# Binding a loop phenylalanine on a DUF1801 protein

A phenylalanine sits in a loop of the target, a DUF1801 domain-containing protein from a Flavobacteriales bacterium, and two helices of a 68-residue minibinder gather around it.

Target sequence: MVINNKSSVNRISKKIAFEFVLEALISLDPIVKPMFGCHAIYVEEKIIFMLRNRESEPYDNGVWLATSPQYHTSLERELPSMRSIKLFGGGKTKWQNIPMEADDFEESVFKACEMVLNRDI

Starting binder: QPPTADELVAEIERGTASSAVRAVLRRLRRGFGDELRRNGPRQWAKLFRDPDFLRDFQSDLAREERRQ

Modelled complex:
């Protein structure tokens, strides 16, 4: 009997950018769905993050936070590298990106995850 | 044959998109937000120029066409 089923395990989550986000949120039992070239992260049926690392439009690569306008100011204080995405016509949107290129990218993403765990967003 | 990026941009811009394309666009809006309503042809071209975005869109479109 041959037990070569390792490939099925590797097939489950192919090429999810920034997989460490899932580890940081594991206690919330996050659900990951492919979303038009990105991966959407859901907690309790609410979309909270979008994970993007594409060749096109690298300015928008990073971890996008699904925010509402009333929280943008406090989030900007806590996450200084955060910026609005450009893909959807510009202007302020609910999608605020922690850019992959930021010097503090991983630190900022862990802070965002901590804020989700604490229900601050 | 799935529609090309150029065909999708043109259909969206002209308001001639099929019911299946419109259904996929509604799912996009639910995921990414209502901001997509402000997209013009330049923004749609940027999105569809990403091969993975286009491939996922075309895959969802094929699924929707089978459902309808």

That residue is target F36, touched at the outset by binder V24, L28, F32, F53, D56, F57 and D60. All structures and binding effects described here come from computational prediction, and none from the bench. Each design makes one or more swaps in the incumbent, the best binder so far. Residues belong to the binder unless marked as the target's.

## 1. R38Y and Q43H

R38 hydrogen-bonds to the backbone of target G90, and Q43 rests against target G89. Bearing both swaps, the binder is predicted to bind far less strongly. The model cannot place it with confidence, so the lost hydrogen bond is only a possible cause.

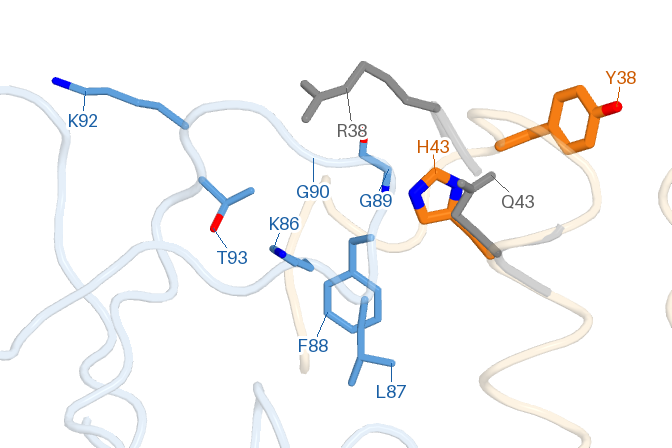
R38Y and Q43H laid onto the incumbent's pose near target F88, G89 and G90, with old side chains gray, new ones orange and target residues blue. The close-ups each come from a single predicted structure, whose polar contacts are dashed; the text goes by what most predictions agree on, which may be fewer bonds.

## 2. A10R, E35L, R37P and K46A

A10 and R37 make no lasting target contact. E35 lies against target T93 and hydrogen-bonds to the backbone of target K94, while K46 meets target E57. Relative to the incumbent, predicted binding deteriorates, and no reliable pose emerges. Leucine cannot make glutamate's hydrogen bond and proline may disturb helix 3, but the effects are inseparable.

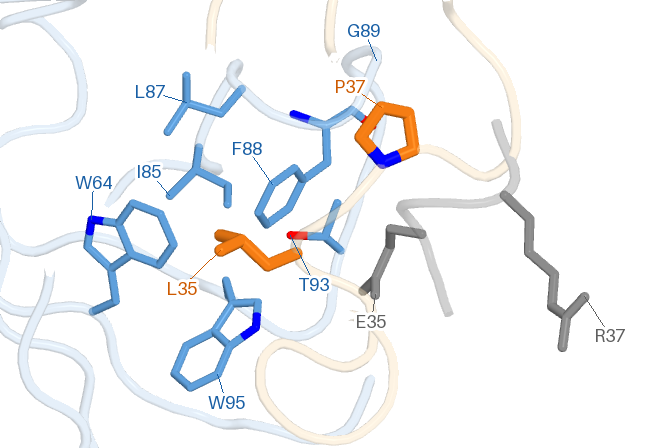
E35L and R37P laid onto the incumbent's pose near target F88, T93 and W95.

## 3. V21M

V21, in helix 2, has no steady partner on the target. The computed call for this swap is that binding is down. The variant's placement is uncertain, and the contacts offer no explanation.

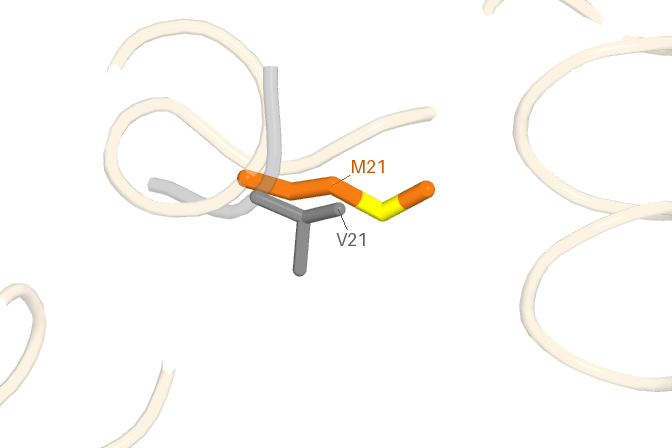
V21M, with no target residue near enough to draw.

## 4. G31R and F57L

G31, in helix 2, grazes target M35, I47, M50 and W95, while F57, in helix 5, leans on target F36. Of the two, incumbent and variant, the better predicted binder is by far the incumbent. Without a dependable pose, the loss could reflect crowding at position 31, a missing ring at 57, or both.

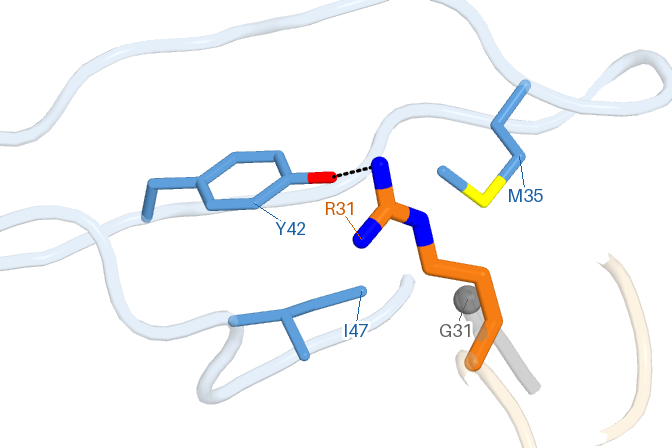
G31R beside target M35, Y42 and I47.

## 5. L36E

L36, in helix 3, sits against target F88. With glutamate there, the binder is expected to hold the target much more weakly. No trustworthy pose results, but a carboxylate is plausibly a poor substitute for leucine, since it would give up water beside an aromatic ring that offers little in return.

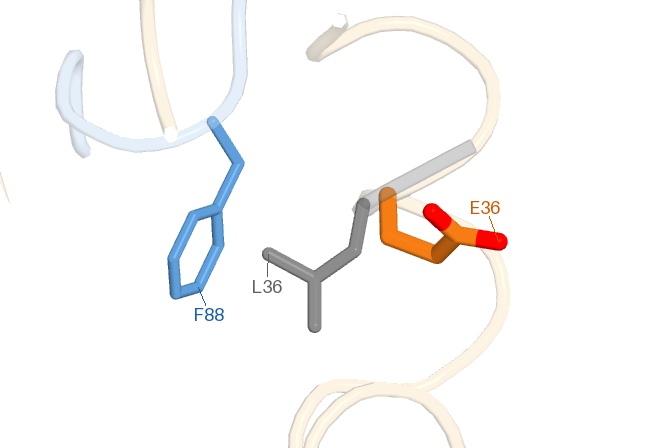
L36E laid onto the incumbent's pose beside target F88.

## 6. D50L

D50, in the loop before helix 5, lies against target R54. Compared with the incumbent, modelled binding worsens. The binder shifts, L50 only brushes target L87, and although target W95 gains new contacts, F32 leaves target F36 and L36 leaves target F88. An acid near the target's arginine probably helps hold the binder in register.

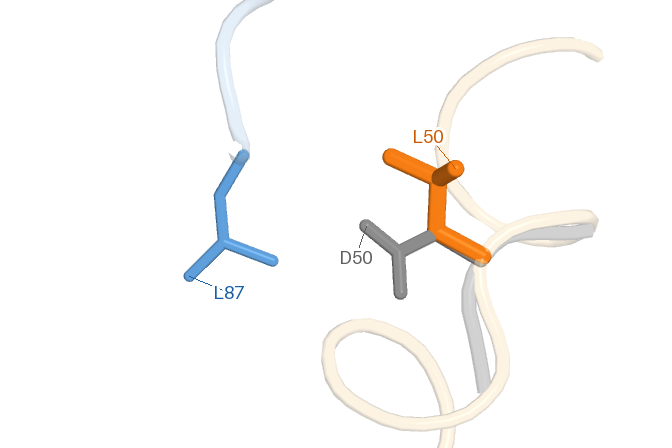
D50L near target L87, with the old binder laid onto the new pose.

## 7. G31I, N39L, D52E and D60M

G31 skims the hydrophobic patch around target M35, and N39, in a loop, skims target L87, F88 and G89. D52 forms a salt bridge with target R54, and D60 touches target F36. Here the prediction is that binding is up, and all four swaps pass into a new incumbent.

I31 packs against target M35, its backbone hydrogen-bonding to target K94 and W95. L39 meets target F88, M60 lies on target F36, and E52 forms a salt bridge with target K14 while touching target G37 and R54. Better nonpolar cover for the two phenylalanines may contribute, though no single swap can take the credit.

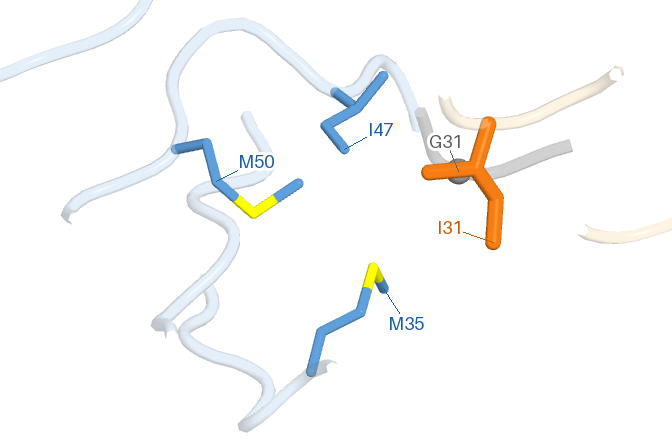
G31I beside target M35, I47 and M50.

## 8. I31Y and E35K

I31 contacts target M35, K94 and W95, and E35 engages target T93 and the backbone of target K94. Between incumbent and variant, the model strongly prefers the incumbent. The variant has no convincing pose. Tyrosine may fit poorly, or lysine may fail because its charged amine cannot accept a hydrogen bond.

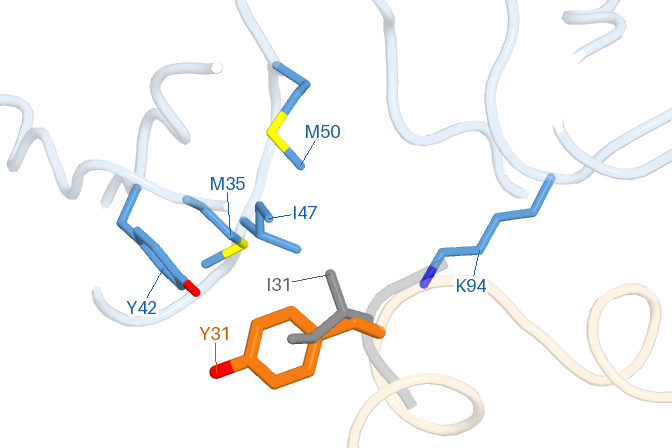
I31Y laid onto the incumbent's pose near target M35, Y42 and K94.

## 9. D50E

In the incumbent, D50 makes a salt bridge with target R54 and a hydrogen bond to target S56. Bearing the longer acid, the binder has about the same predicted affinity, and the swap is not kept. E50 preserves both links and adds a salt bridge to target R52. Charge seems to matter more than length here.

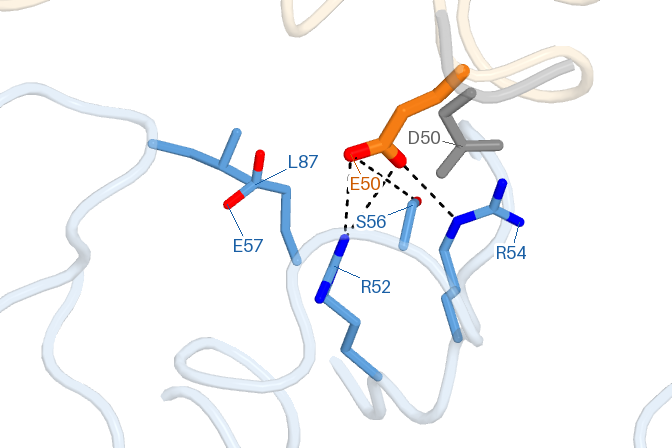
D50E among target R52, R54 and S56.

## 10. E35G, L39I, D50Y and E52R

E35 holds target T93 and K94, L39 touches target F88, and D50 and E52 pair with target R54 and K14 respectively. Against the incumbent, computed binding deteriorates sharply, leaving no credible pose. Removing three acids, and setting an arginine near positive target residues, probably spoils the polar match.

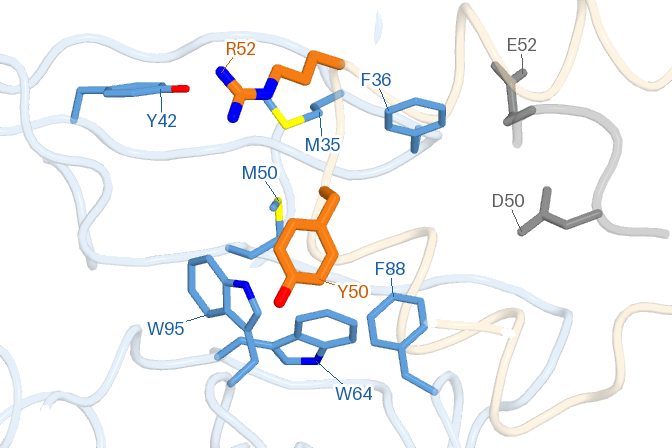
D50Y and E52R laid onto the incumbent's pose, with target M35, F36 and F88 among the residues drawn.

## 11. L36E and D50R

L36 rests on target F88, and D50 links to target R54 and S56. The model's call is that binding is far down. In a shifted pose, E36 has no steady contact, R50 merely grazes target E57 and L87, and L39 parts from target F88. Both swaps may hurt, one by putting charge beside a ring and the other by repelling target R54.

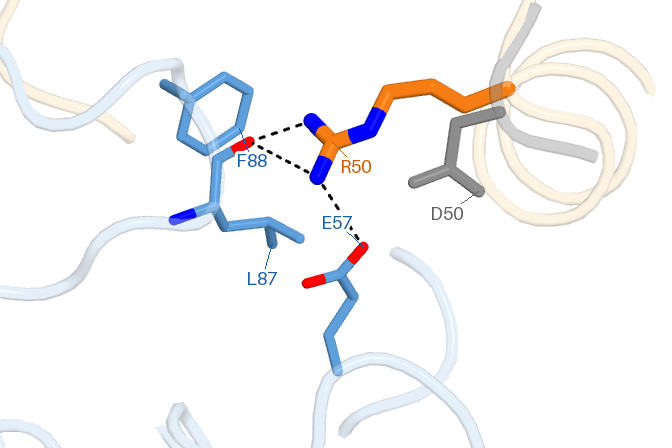
D50R near target E57, L87 and F88, with the old binder laid onto the new pose.

## 12. F32Y and D56Q

F32, in helix 2, nestles among target F36, M50, W64 and F88. D56, in helix 5, touches target F36 and hydrogen-bonds to its backbone. Of the two designs, the incumbent is the better predicted binder. Both new residues keep these contacts, and Q56 adds target M35, so contacts alone do not explain the decline. Burying a hydroxyl or neutralizing a hydrogen-bond acceptor could be costly.

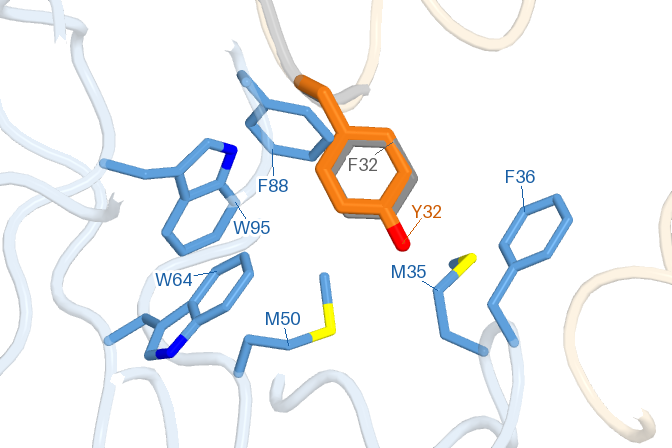
F32Y among target F36, M50, W64 and F88.

## 13. I31E

I31 lies on target M35 and makes backbone hydrogen bonds to target K94 and W95. Carrying glutamate instead, the binder is predicted to bind more strongly, and it becomes the incumbent. E31 both packs against target Y42 and hydrogen-bonds to it. Next door, F32 trades target W64 and F88 for target M35 and I47, plus a backbone hydrogen bond to target W95. The gain may come from reaching the tyrosine, whose ring and hydroxyl suit a long polar side chain, or from reseating F32.

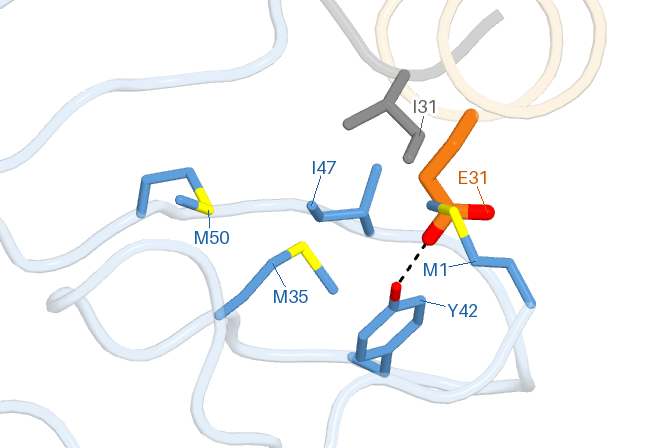
I31E beside target M35, Y42 and I47.

## 14. E35I and M60D

E35 now touches target F88, T93 and W95, hydrogen-bonding to the threonine and to the tryptophan's backbone. M60 covers target F36. Relative to the incumbent, predicted binding falls steeply. I35 still meets target F88 and T93 but makes neither hydrogen bond, and D60 scarcely reaches target F36. Either loss could be responsible.

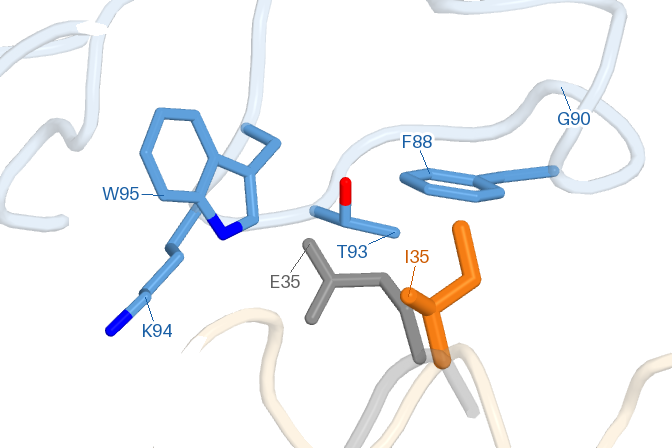
E35I near target F88, T93 and W95.

## 15. R49H

R49, in helix 4, forms a salt bridge with target E57. The computed verdict is that binding is down. H49 finds no steady partner, presumably because histidine is too short and too seldom charged to sustain the pairing.

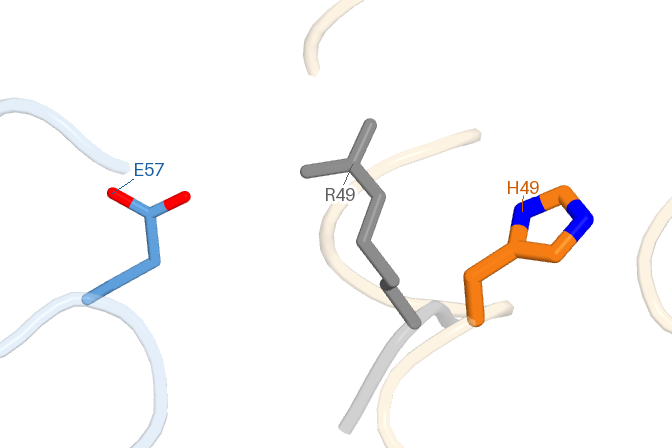
R49H and target E57.

## 16. L39F and F53M

L39 sits against target F88, and F53, in helix 5, against target F36. Between this variant and the incumbent, the prediction favors the incumbent by a wide margin. Both new side chains keep their partners, but L36, L47 and R49 lose target F88, L87 and E57 respectively. The altered shapes may pry neighboring contacts apart.

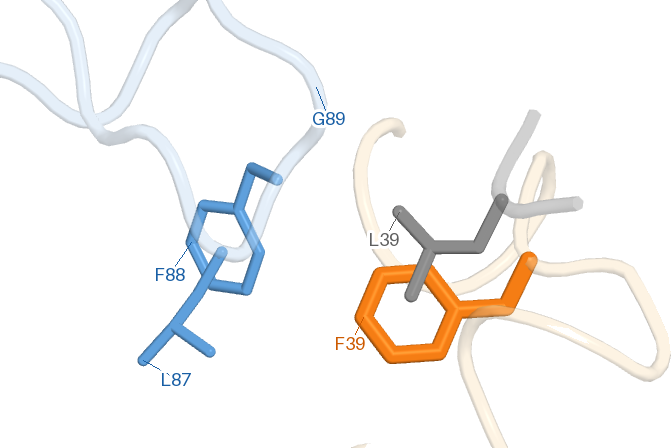
L39F beside target L87, F88 and G89.

## 17. E35A and M60N

E35 hydrogen-bonds to target T93 and W95 while touching target F88, and M60 lies on target F36. Bearing these swaps, the binder is expected to bind far less strongly. A35 retains some packing without the hydrogen bonds, N60 hardly meets target F36, and E31 stops packing against target Y42. As in design 14, polar anchoring and nonpolar cover vanish together, and either may account for the drop.

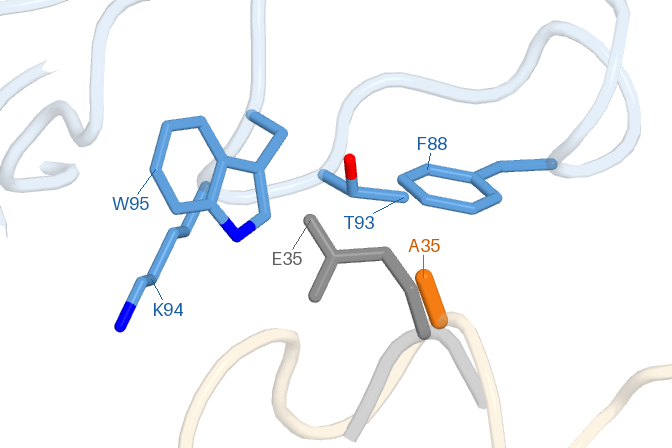
E35A near target F88, T93, K94 and W95.

## 18. E31R and F53A

E31 packs against and hydrogen-bonds to target Y42, and F53 touches target F36. Relative to the incumbent, modelled binding improves, and both swaps are carried forward. R31 lies against target Y42, and A53 still reaches target F36. W44 now joins it there, L28 gains target M35 and F32 regains target F88, although L36 loses that ring.

The small alanine may let the binder settle differently around target F36. Arginine at 31 also appears in the unsuccessful design 4, so its effect may depend on its neighbors or be outweighed by the accompanying swap.

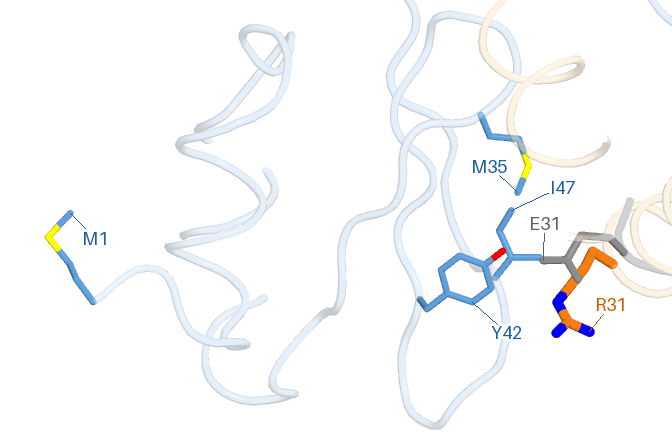
E31R beside target M35, Y42 and I47.

## 19. R38D, L39M, K46G and D50E

R38 has no steady contact in the incumbent, L39 and K46 touch target F88 and L87 respectively, and D50 pairs with target R54. The predicted call is that binding is sharply down, with no well-defined pose. Since D50E alone changes little in design 9, suspicion falls on the other swaps, including a glycine that could loosen helix 4.

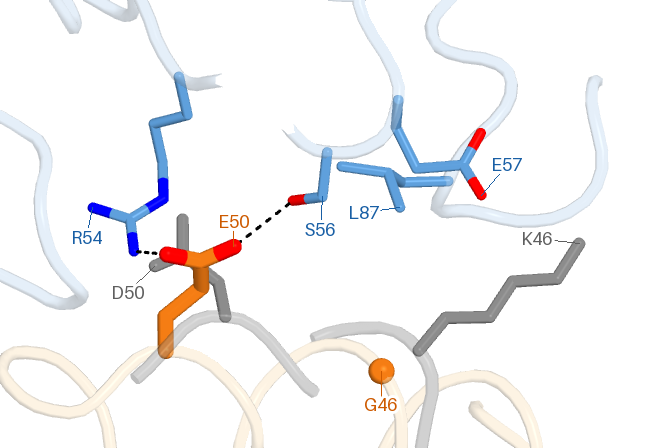
K46G and D50E near target R54, S56, E57 and L87.

## What the target asks of a binder

The best overall is design 18, which differs from the start by G31R, N39L, D52E, F53A and D60M. It is predicted to bind far better than the starting binder, and its interface is modelled with confidence.

Final binder: QPPTADELVAEIERGTASSAVRAVLRRLRRRFGDELRRLGPRQWAKLFRDPEALRDFQSMLAREERRQ

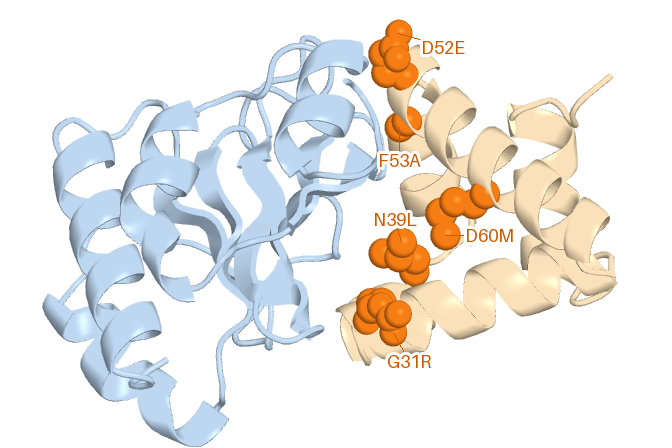
The final complex, with the target pale blue, the binder pale orange and side chains that differ from the start as orange spheres.

The predictions favor a nonpolar center. F32 sits among target M35, F36, I47, M50, F88 and W95, while L28, W44 and A53 surround target F36, and L39, K46 and L47 cover target L87 and F88. Position 31 can take a long side chain of either charge that reaches target Y42. Methionine at 60 accompanies the gains, though it is never tested alone and makes no steady contact in the final model.

Around that center, the predictions favor specific polar partners: E35 for target T93 and the adjoining backbone, D56 for the backbone around target F36, R49 for target E57, either acid at 50 for target R54, and E52 for target K14.

Single swaps argue against glutamate at 36, leucine at 50, histidine at 49 and, for no evident reason, methionine at 21. Replacing E35, adding a hydroxyl to F32 or altering L39 also goes with weaker predicted binding, but always alongside other swaps, so those cautions are less certain.